Engineer: The target is the bacterial flagellar secretion chaperone FliS: MSTNKFINAYKNANREAVAESEDPQALIMVLLDELLRAMRAYVTIVEKQDDAKARKNDNLTRSLTIIYGLQSCLNFEEGGEIAENLFKLYEYSRIQLLNASATGETVGMNAAIQAISDIREAWSMMNLDVQEQSVG

The starting design is a 71-residue minibinder: MTLKELLLSSSPEFIEMLKGSVSEEEVEILRALYKFINEEDSDDFSPAEAGEVNEEDVRQKFLEFAAEKLR

Folding the sequences together gives this model.
Amino acid sequence: MSTNKFINAYKNANREAVAESEDPQALIMVLLDELLRAMRAYVTIVEKQDDAKARKNDNLTRSLTIIYGLQSCLNFEEGGEIAENLFKLYEYSRIQLLNASATGETVGMNAAIQAISDIREAWSMMNLDVQEQSVG
Amino acid sequence: MTLKELLLSSSPEFIEMLKGSVSEEEVEILRALYKFINEEDSDDFSPAEAGEVNEEDVRQKFLEFAAEKLR
Repeated sequence: MSTNKFINAYKNANREAVAESEDPQALIMVLLDELLRAMRAYVTIVEKQDDAKARKNDNLTRSLTIIYGLQSCLNFEEGGEIAENLFKLYEYSRIQLLNASATGETVGMNAAIQAISDIREAWSMMNLDVQEQSVG
Repeated sequence: MTLKELLLSSSPEFIEMLKGSVSEEEVEILRALYKFINEEDSDDFSPAEAGEVNEEDVRQKFLEFAAEKLR
């Protein structure tokens, strides 16, 4: 059966479409989703005391790399106070990742995850401009 | 305005400033990062399995990555 080939071809086509997009909103939303996934995976491994060191390190590295990308793409001249606040939120997330790595405590990680999720939700609301009125 | 107030409001002003917070030139970094993350088998940013994650190492590798994409 070639089910895996169908799934991989679909994922590859979708990945190419996003990678070719000139719309930074789509890229930012996907990166925020990947960041949340990596941070939540990291928290799960730490809280379960799972001996999956390679997966833990991979998720930590992935989370840090995405944070650096999001911080490096902030336009402080055009974004002003919002860009500054986003930088501080990403910086808080970076610090909590390092703290969890050093101490095993995840309370700050959960707060950072919630804050990033709120940003992602606000970002997605820009695409919900049309409410369905065809209920009937 | 604080970040908390901005998140709770979800105002049209917040949305517009969020759109303005990303420059078109820096999209190249975002595009390259998205492609790199989806390649799963690339180890350019992955630490050695036996070692601890060194943030300065990760940060330096990202800076080199970003510099190449902005050239």

Where does it sit?

Analyst: Across a mostly helical surface of FliS, including the regions around L27, Y68, I82 and M126. All structures and binding effects here are predictions and may be mistaken.

Engineer: Binder V22, in a loop, packs against target P24 and I28. Is V22M likely to reinforce the interaction?

Analyst: No, it likely undermines it. The variant has no reliable pose, perhaps because methionine is too long for the space valine fills.

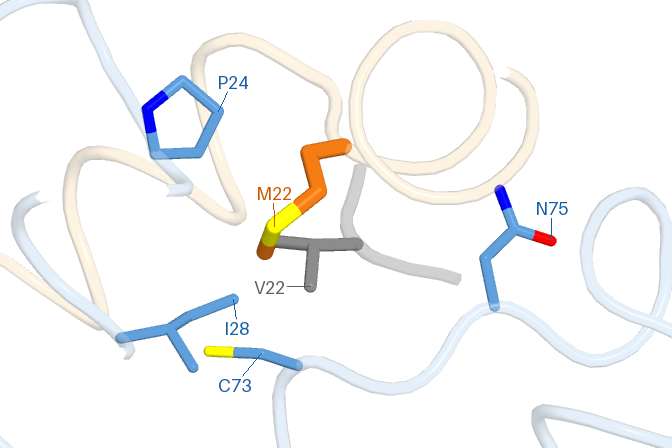
V22M near target P24, I28, C73 and N75, with the old side chain gray, the new one orange and target residues blue. Only one of the repeated predictions is pictured each time, with dashes for its possible hydrogen bonds; the discussion ignores those that don't recur across predictions.

Engineer: Binder E13, in helix 2, has no lasting target contact. Does E13D lose or gain affinity?

Analyst: Neither, by prediction. Aspartate keeps the charge and also stays clear of FliS, so the mutation isn't kept.

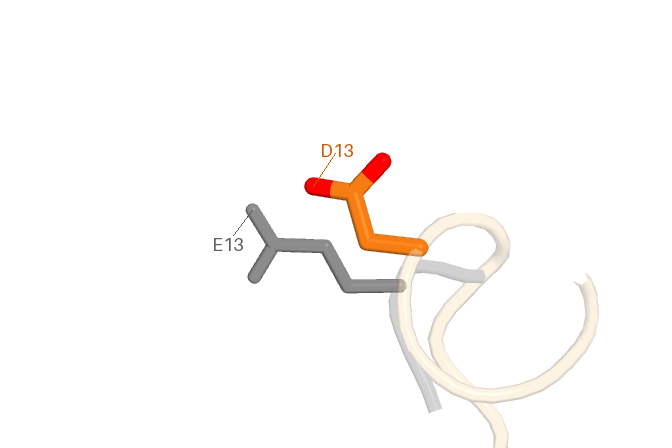
E13D, with no target residue close enough to draw.

Engineer: Binder M17, in helix 2, rests on target I82. Would binding be better or worse after M17F?

Analyst: Worse, the prediction says, with no dependable placement. A rigid ring may not fit where flexible methionine does.

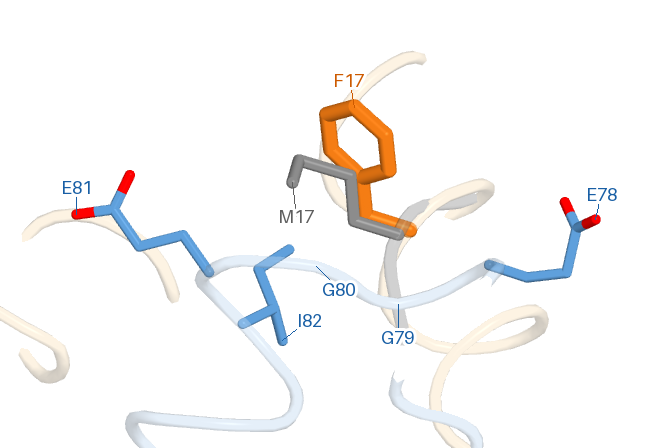
M17F beside target E78 through I82.

Engineer: Binder Y34, in helix 3, covers target R15, V18, A19, L27 and V30. Does Y34D make the association less stable?

Analyst: No, predicted stability is about the same. Yet aspartate touches only L27, and binder R31 loses its packing on target A19 and its hydrogen bond to the target S21 backbone. The contacts don't explain this tolerance. Y34 stays.

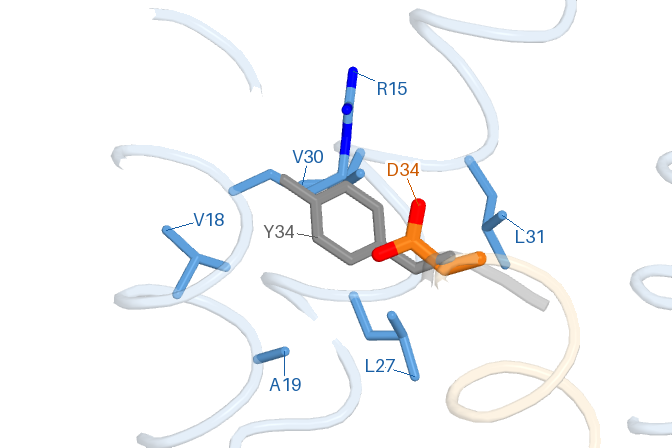
Y34D among target R15, V18, A19, L27, V30 and L31.

Engineer: Binder M1, at the N-terminus, has no steady partner. Does the M1E variant outperform the running best?

Analyst: No, it's predicted to underperform, and its pose is uncertain. Nearby target E81 could repel the added negative charge.

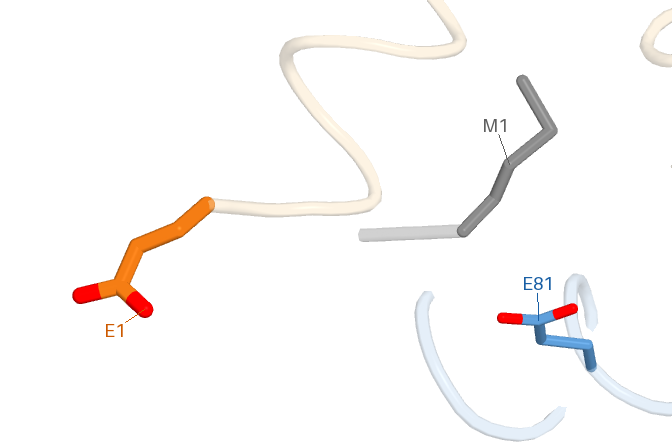
M1E near target E81, with the variant laid onto the earlier pose.

Engineer: Binder F14, in helix 2, packs against target I82. Would F14M reinforce the interaction?

Analyst: It's likely left as is. Methionine still meets I82, so either hydrophobic side chain seems to serve. Binder K4 gains a salt bridge to target D118, binder L7 trades D118 for I82, and binder K19 leaves target M126. We keep F14.

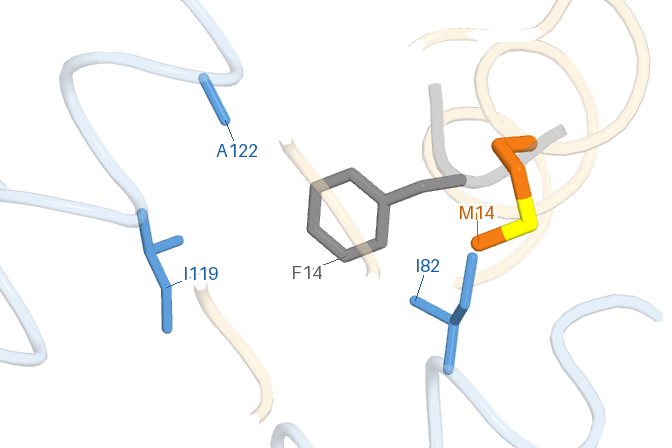
F14M beside target I82, I119 and A122.

Engineer: Binder I15, also in helix 2, touches target M126. Is affinity lost or gained with I15F?

Analyst: No gain or loss is predicted. The ring contacts target M125 as well as M126, while binder L7 moves from target D118 and I119 to M125. Those changes may cancel, and the mutation is dropped.

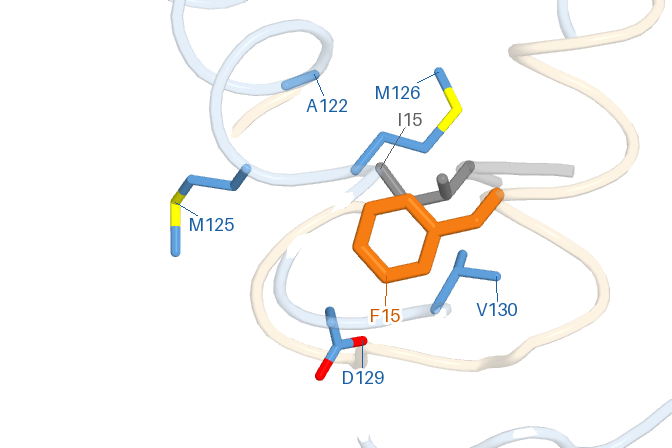
I15F near target A122, M125, M126 and D129.

Engineer: Binder R59, in helix 4, lies against target Y68. Better or worse binding after R59M?

Analyst: Worse, apparently: the prediction gives no trustworthy pose. Arginine's flat, charged tip may suit the aromatic ring in a way methionine can't match.

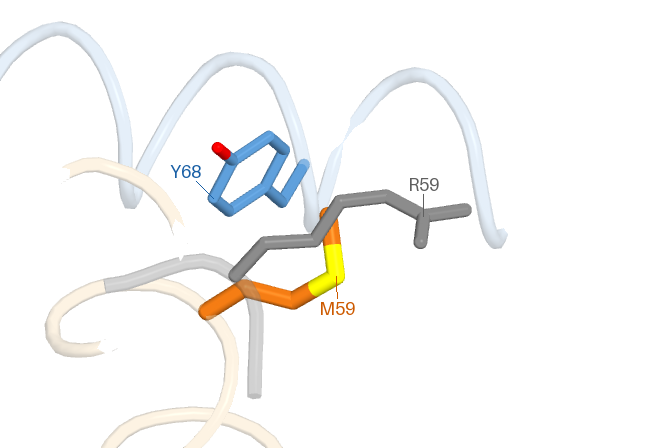
R59M beside target Y68.

Engineer: Back to binder I15, on target M126. Does I15V destabilize the association?

Analyst: No, computed stability is similar. Valine still reaches M126, so isoleucine's extra carbon seems to add little. The starting design remains the running best.

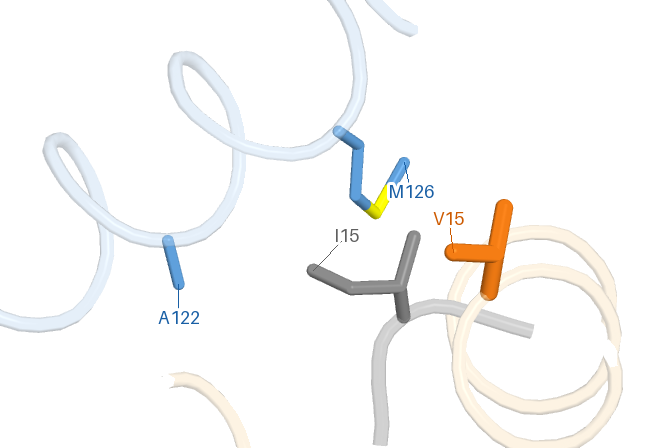
I15V near target A122 and M126.

Engineer: Binder F62, in helix 4, packs against target Y68, G69 and S72. Does F62V outperform the running best?

Analyst: No, it's predicted to underperform by a wide margin, with no convincing pose. Glycine leaves a hollow on a helix surface, which a ring can probably cover and valine cannot.

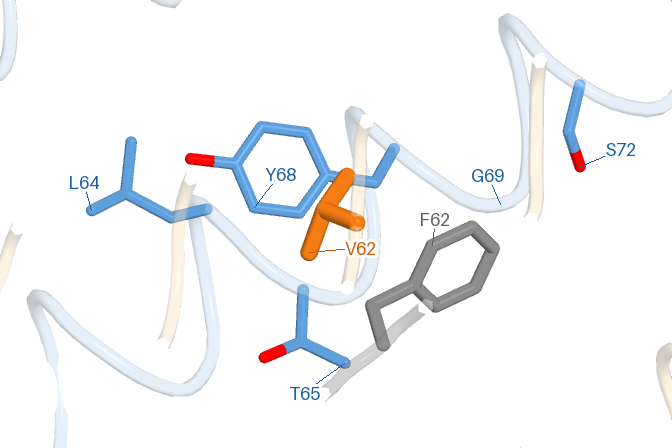
F62V near target L64, T65, Y68, G69 and S72, with the variant laid onto the earlier pose.

Engineer: Is replacing binder I15, on target M126, with tyrosine likely to reinforce the interaction?

Analyst: Yes, I15Y likely reinforces it and becomes the running best. Tyrosine keeps M126 and reaches target D129, while binder M17 adds target G80 and E81. Since phenylalanine and valine make no predicted difference, the hydroxyl may be what suits this polar edge, though no hydrogen bond appears.

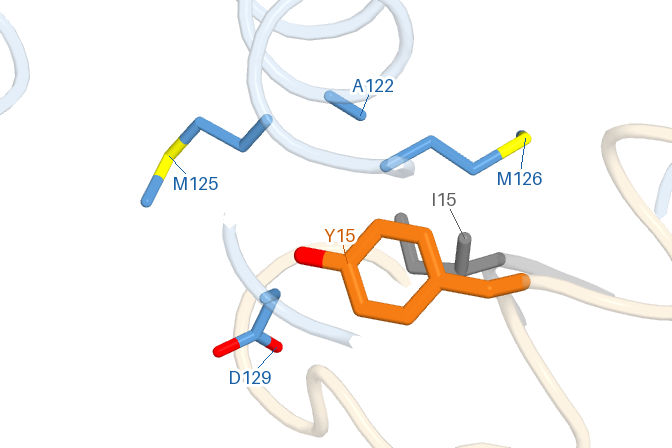
I15Y near target A122, M125, M126 and D129.

Engineer: Binder L6, in helix 1, now touches target I82. Does L6Y lose or gain affinity?

Analyst: It gains predicted affinity and is carried forward. Tyrosine packs against target I82 and E81 and hydrogen-bonds to E81, plausibly serving both a greasy and an acidic neighbor. The binder M1 backbone also bonds to target N85 and binder Y15 adds target A122, although binder L30 leaves target L27.

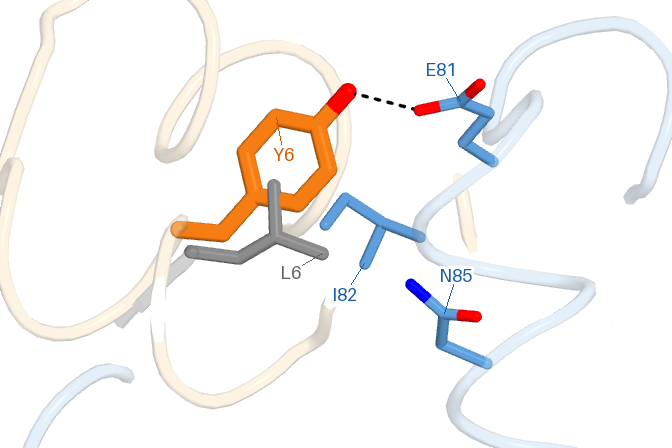
L6Y beside target E81, I82 and N85.

Engineer: Binder I37, in helix 3, contacts target E34, R62 and I66, with a backbone hydrogen bond to R62. Would I37L bind better or worse?

Analyst: Better, by prediction, so it joins the running best. Leucine keeps the packing on R62 and I66 but loses E34 and the hydrogen bond, and binder L30 leaves target I28. The contacts don't account for the gain; leucine may simply sit more comfortably in a helix.

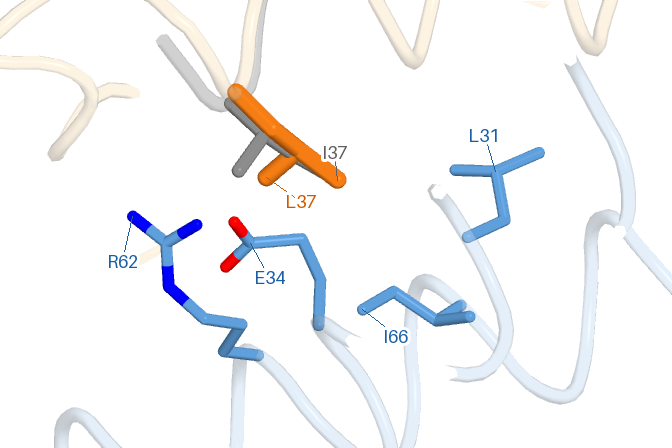
I37L among target L31, E34, R62 and I66.

Engineer: Binder M17 now lies against target G79 and I82. Does M17Q make the association less stable?

Analyst: Yes, it's predicted to be less stable. Glutamine keeps only I82. Binder M1 and Y6 lose their hydrogen bonds to target E81, and binder L3 leaves target N85. Taken with M17F, this suggests the spot needs a side chain both flexible and hydrophobic.

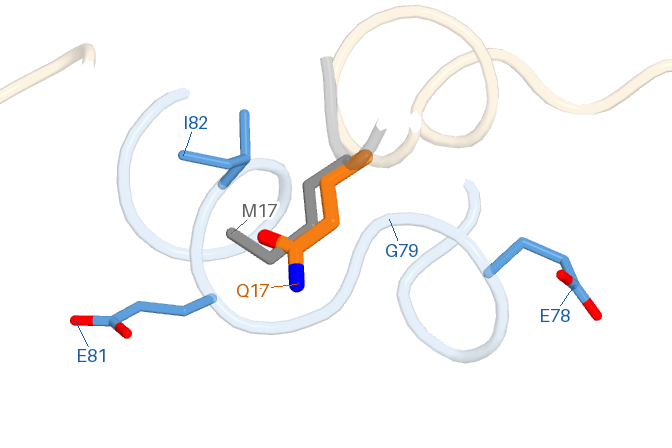
M17Q near target E78, G79, E81 and I82.

Engineer: In the running best, the binder M1 backbone hydrogen-bonds to target E81 and N85. Does the M1R variant outperform it?

Analyst: No, they're expected to perform alike, so M1 stays. Both bonds survive, as they use the backbone. Positive charge seems tolerated here, unlike the earlier glutamate, but it forms no salt bridge.

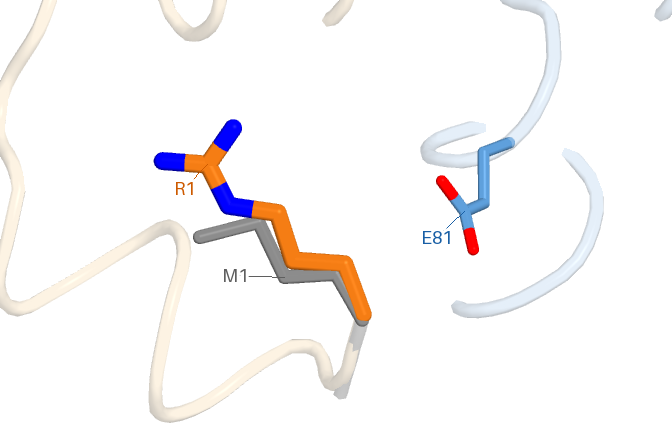
M1R beside target E81.

Engineer: Binder S42, in a loop, hydrogen-bonds to target R62. Is S42Q likely to reinforce the interaction?

Analyst: No, it's likely unchanged. Glutamine makes no lasting contact, suggesting that the serine's bond contributes little. The mutation isn't adopted.

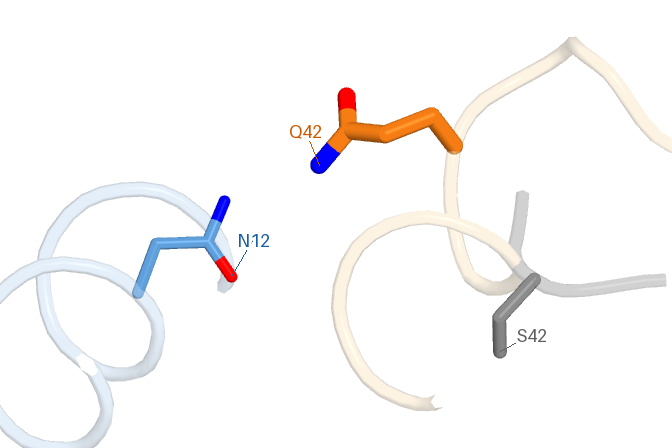
S42Q near target N12, with the old binder laid onto the new pose.

Engineer: Binder L33, in helix 3, packs against target T65. Does L33I lose or gain affinity?

Analyst: It loses predicted affinity. Isoleucine only grazes target L31, T65 and G69. Branching closer to the backbone probably puts its bulk where it packs less well.

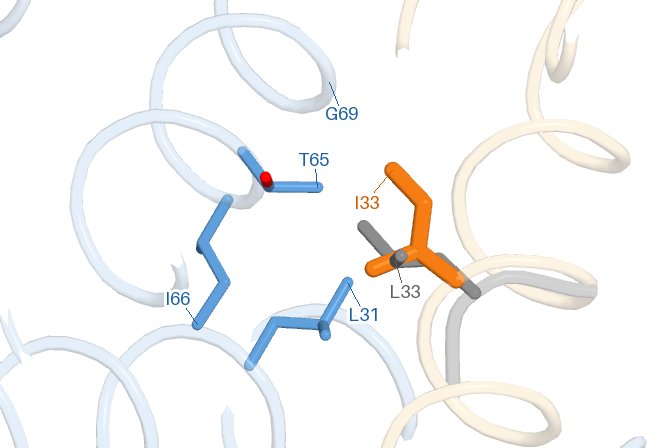
L33I among target L31, T65, I66 and G69.

Engineer: Binder E26, in helix 3, rests on target C73. Better or worse binding with E26R?

Analyst: Better, as modelled, and it's kept. Arginine retains C73 and hydrogen-bonds to the backbone of target S72. The likely reason is that it can donate a hydrogen bond to a carbonyl, which glutamate cannot.

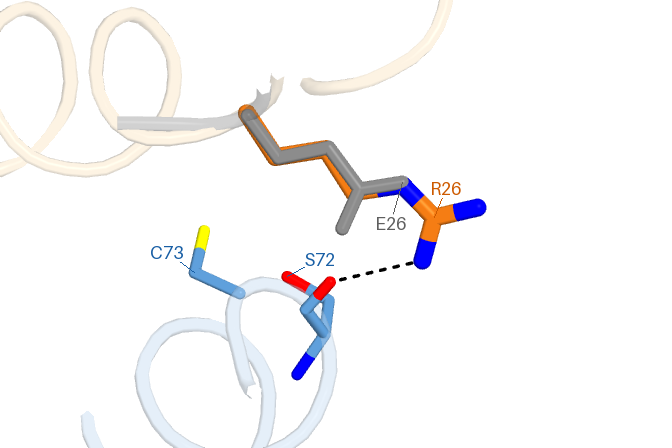
E26R beside target S72 and C73.

Engineer: Which design is best overall?

Analyst: The one carrying L6Y, I15Y, E26R and I37L. It's predicted to bind far better than the start, with a confidently modelled interface: MTLKEYLLSSSPEFYEMLKGSVSEERVEILRALYKFLNEEDSDDFSPAEAGEVNEEDVRQKFLEFAAEKLR

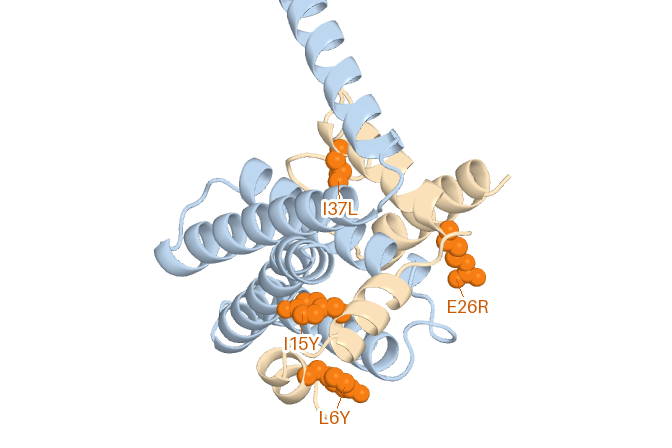
The final complex, with the target pale blue, the binder pale orange and the side chains that differ from the start as orange spheres.

Engineer: So what does FliS want from a binder?

Analyst: The predictions favor hydrophobic side chains of particular shapes: binder F62 over target Y68, G69 and S72, compact V22 against target P24 and I28, flexible M17 on target I82, and leucines at binder 33 and 37 against target T65 and I66.

They also favor side chains that combine packing with a polar tip: binder Y6 at target E81 and I82, Y15 at target M126 and D129, R26 at the target S72 backbone, and R59 on target Y68. Binder positions 13, 14, 34 and 42 tolerate the mutations tried, even where contacts disappear.

In the binder, they argue against shrinking F62, lengthening V22, putting a ring or an amide at 17, swapping L33 for isoleucine or R59 for methionine, and placing an acid at position 1 near target E81.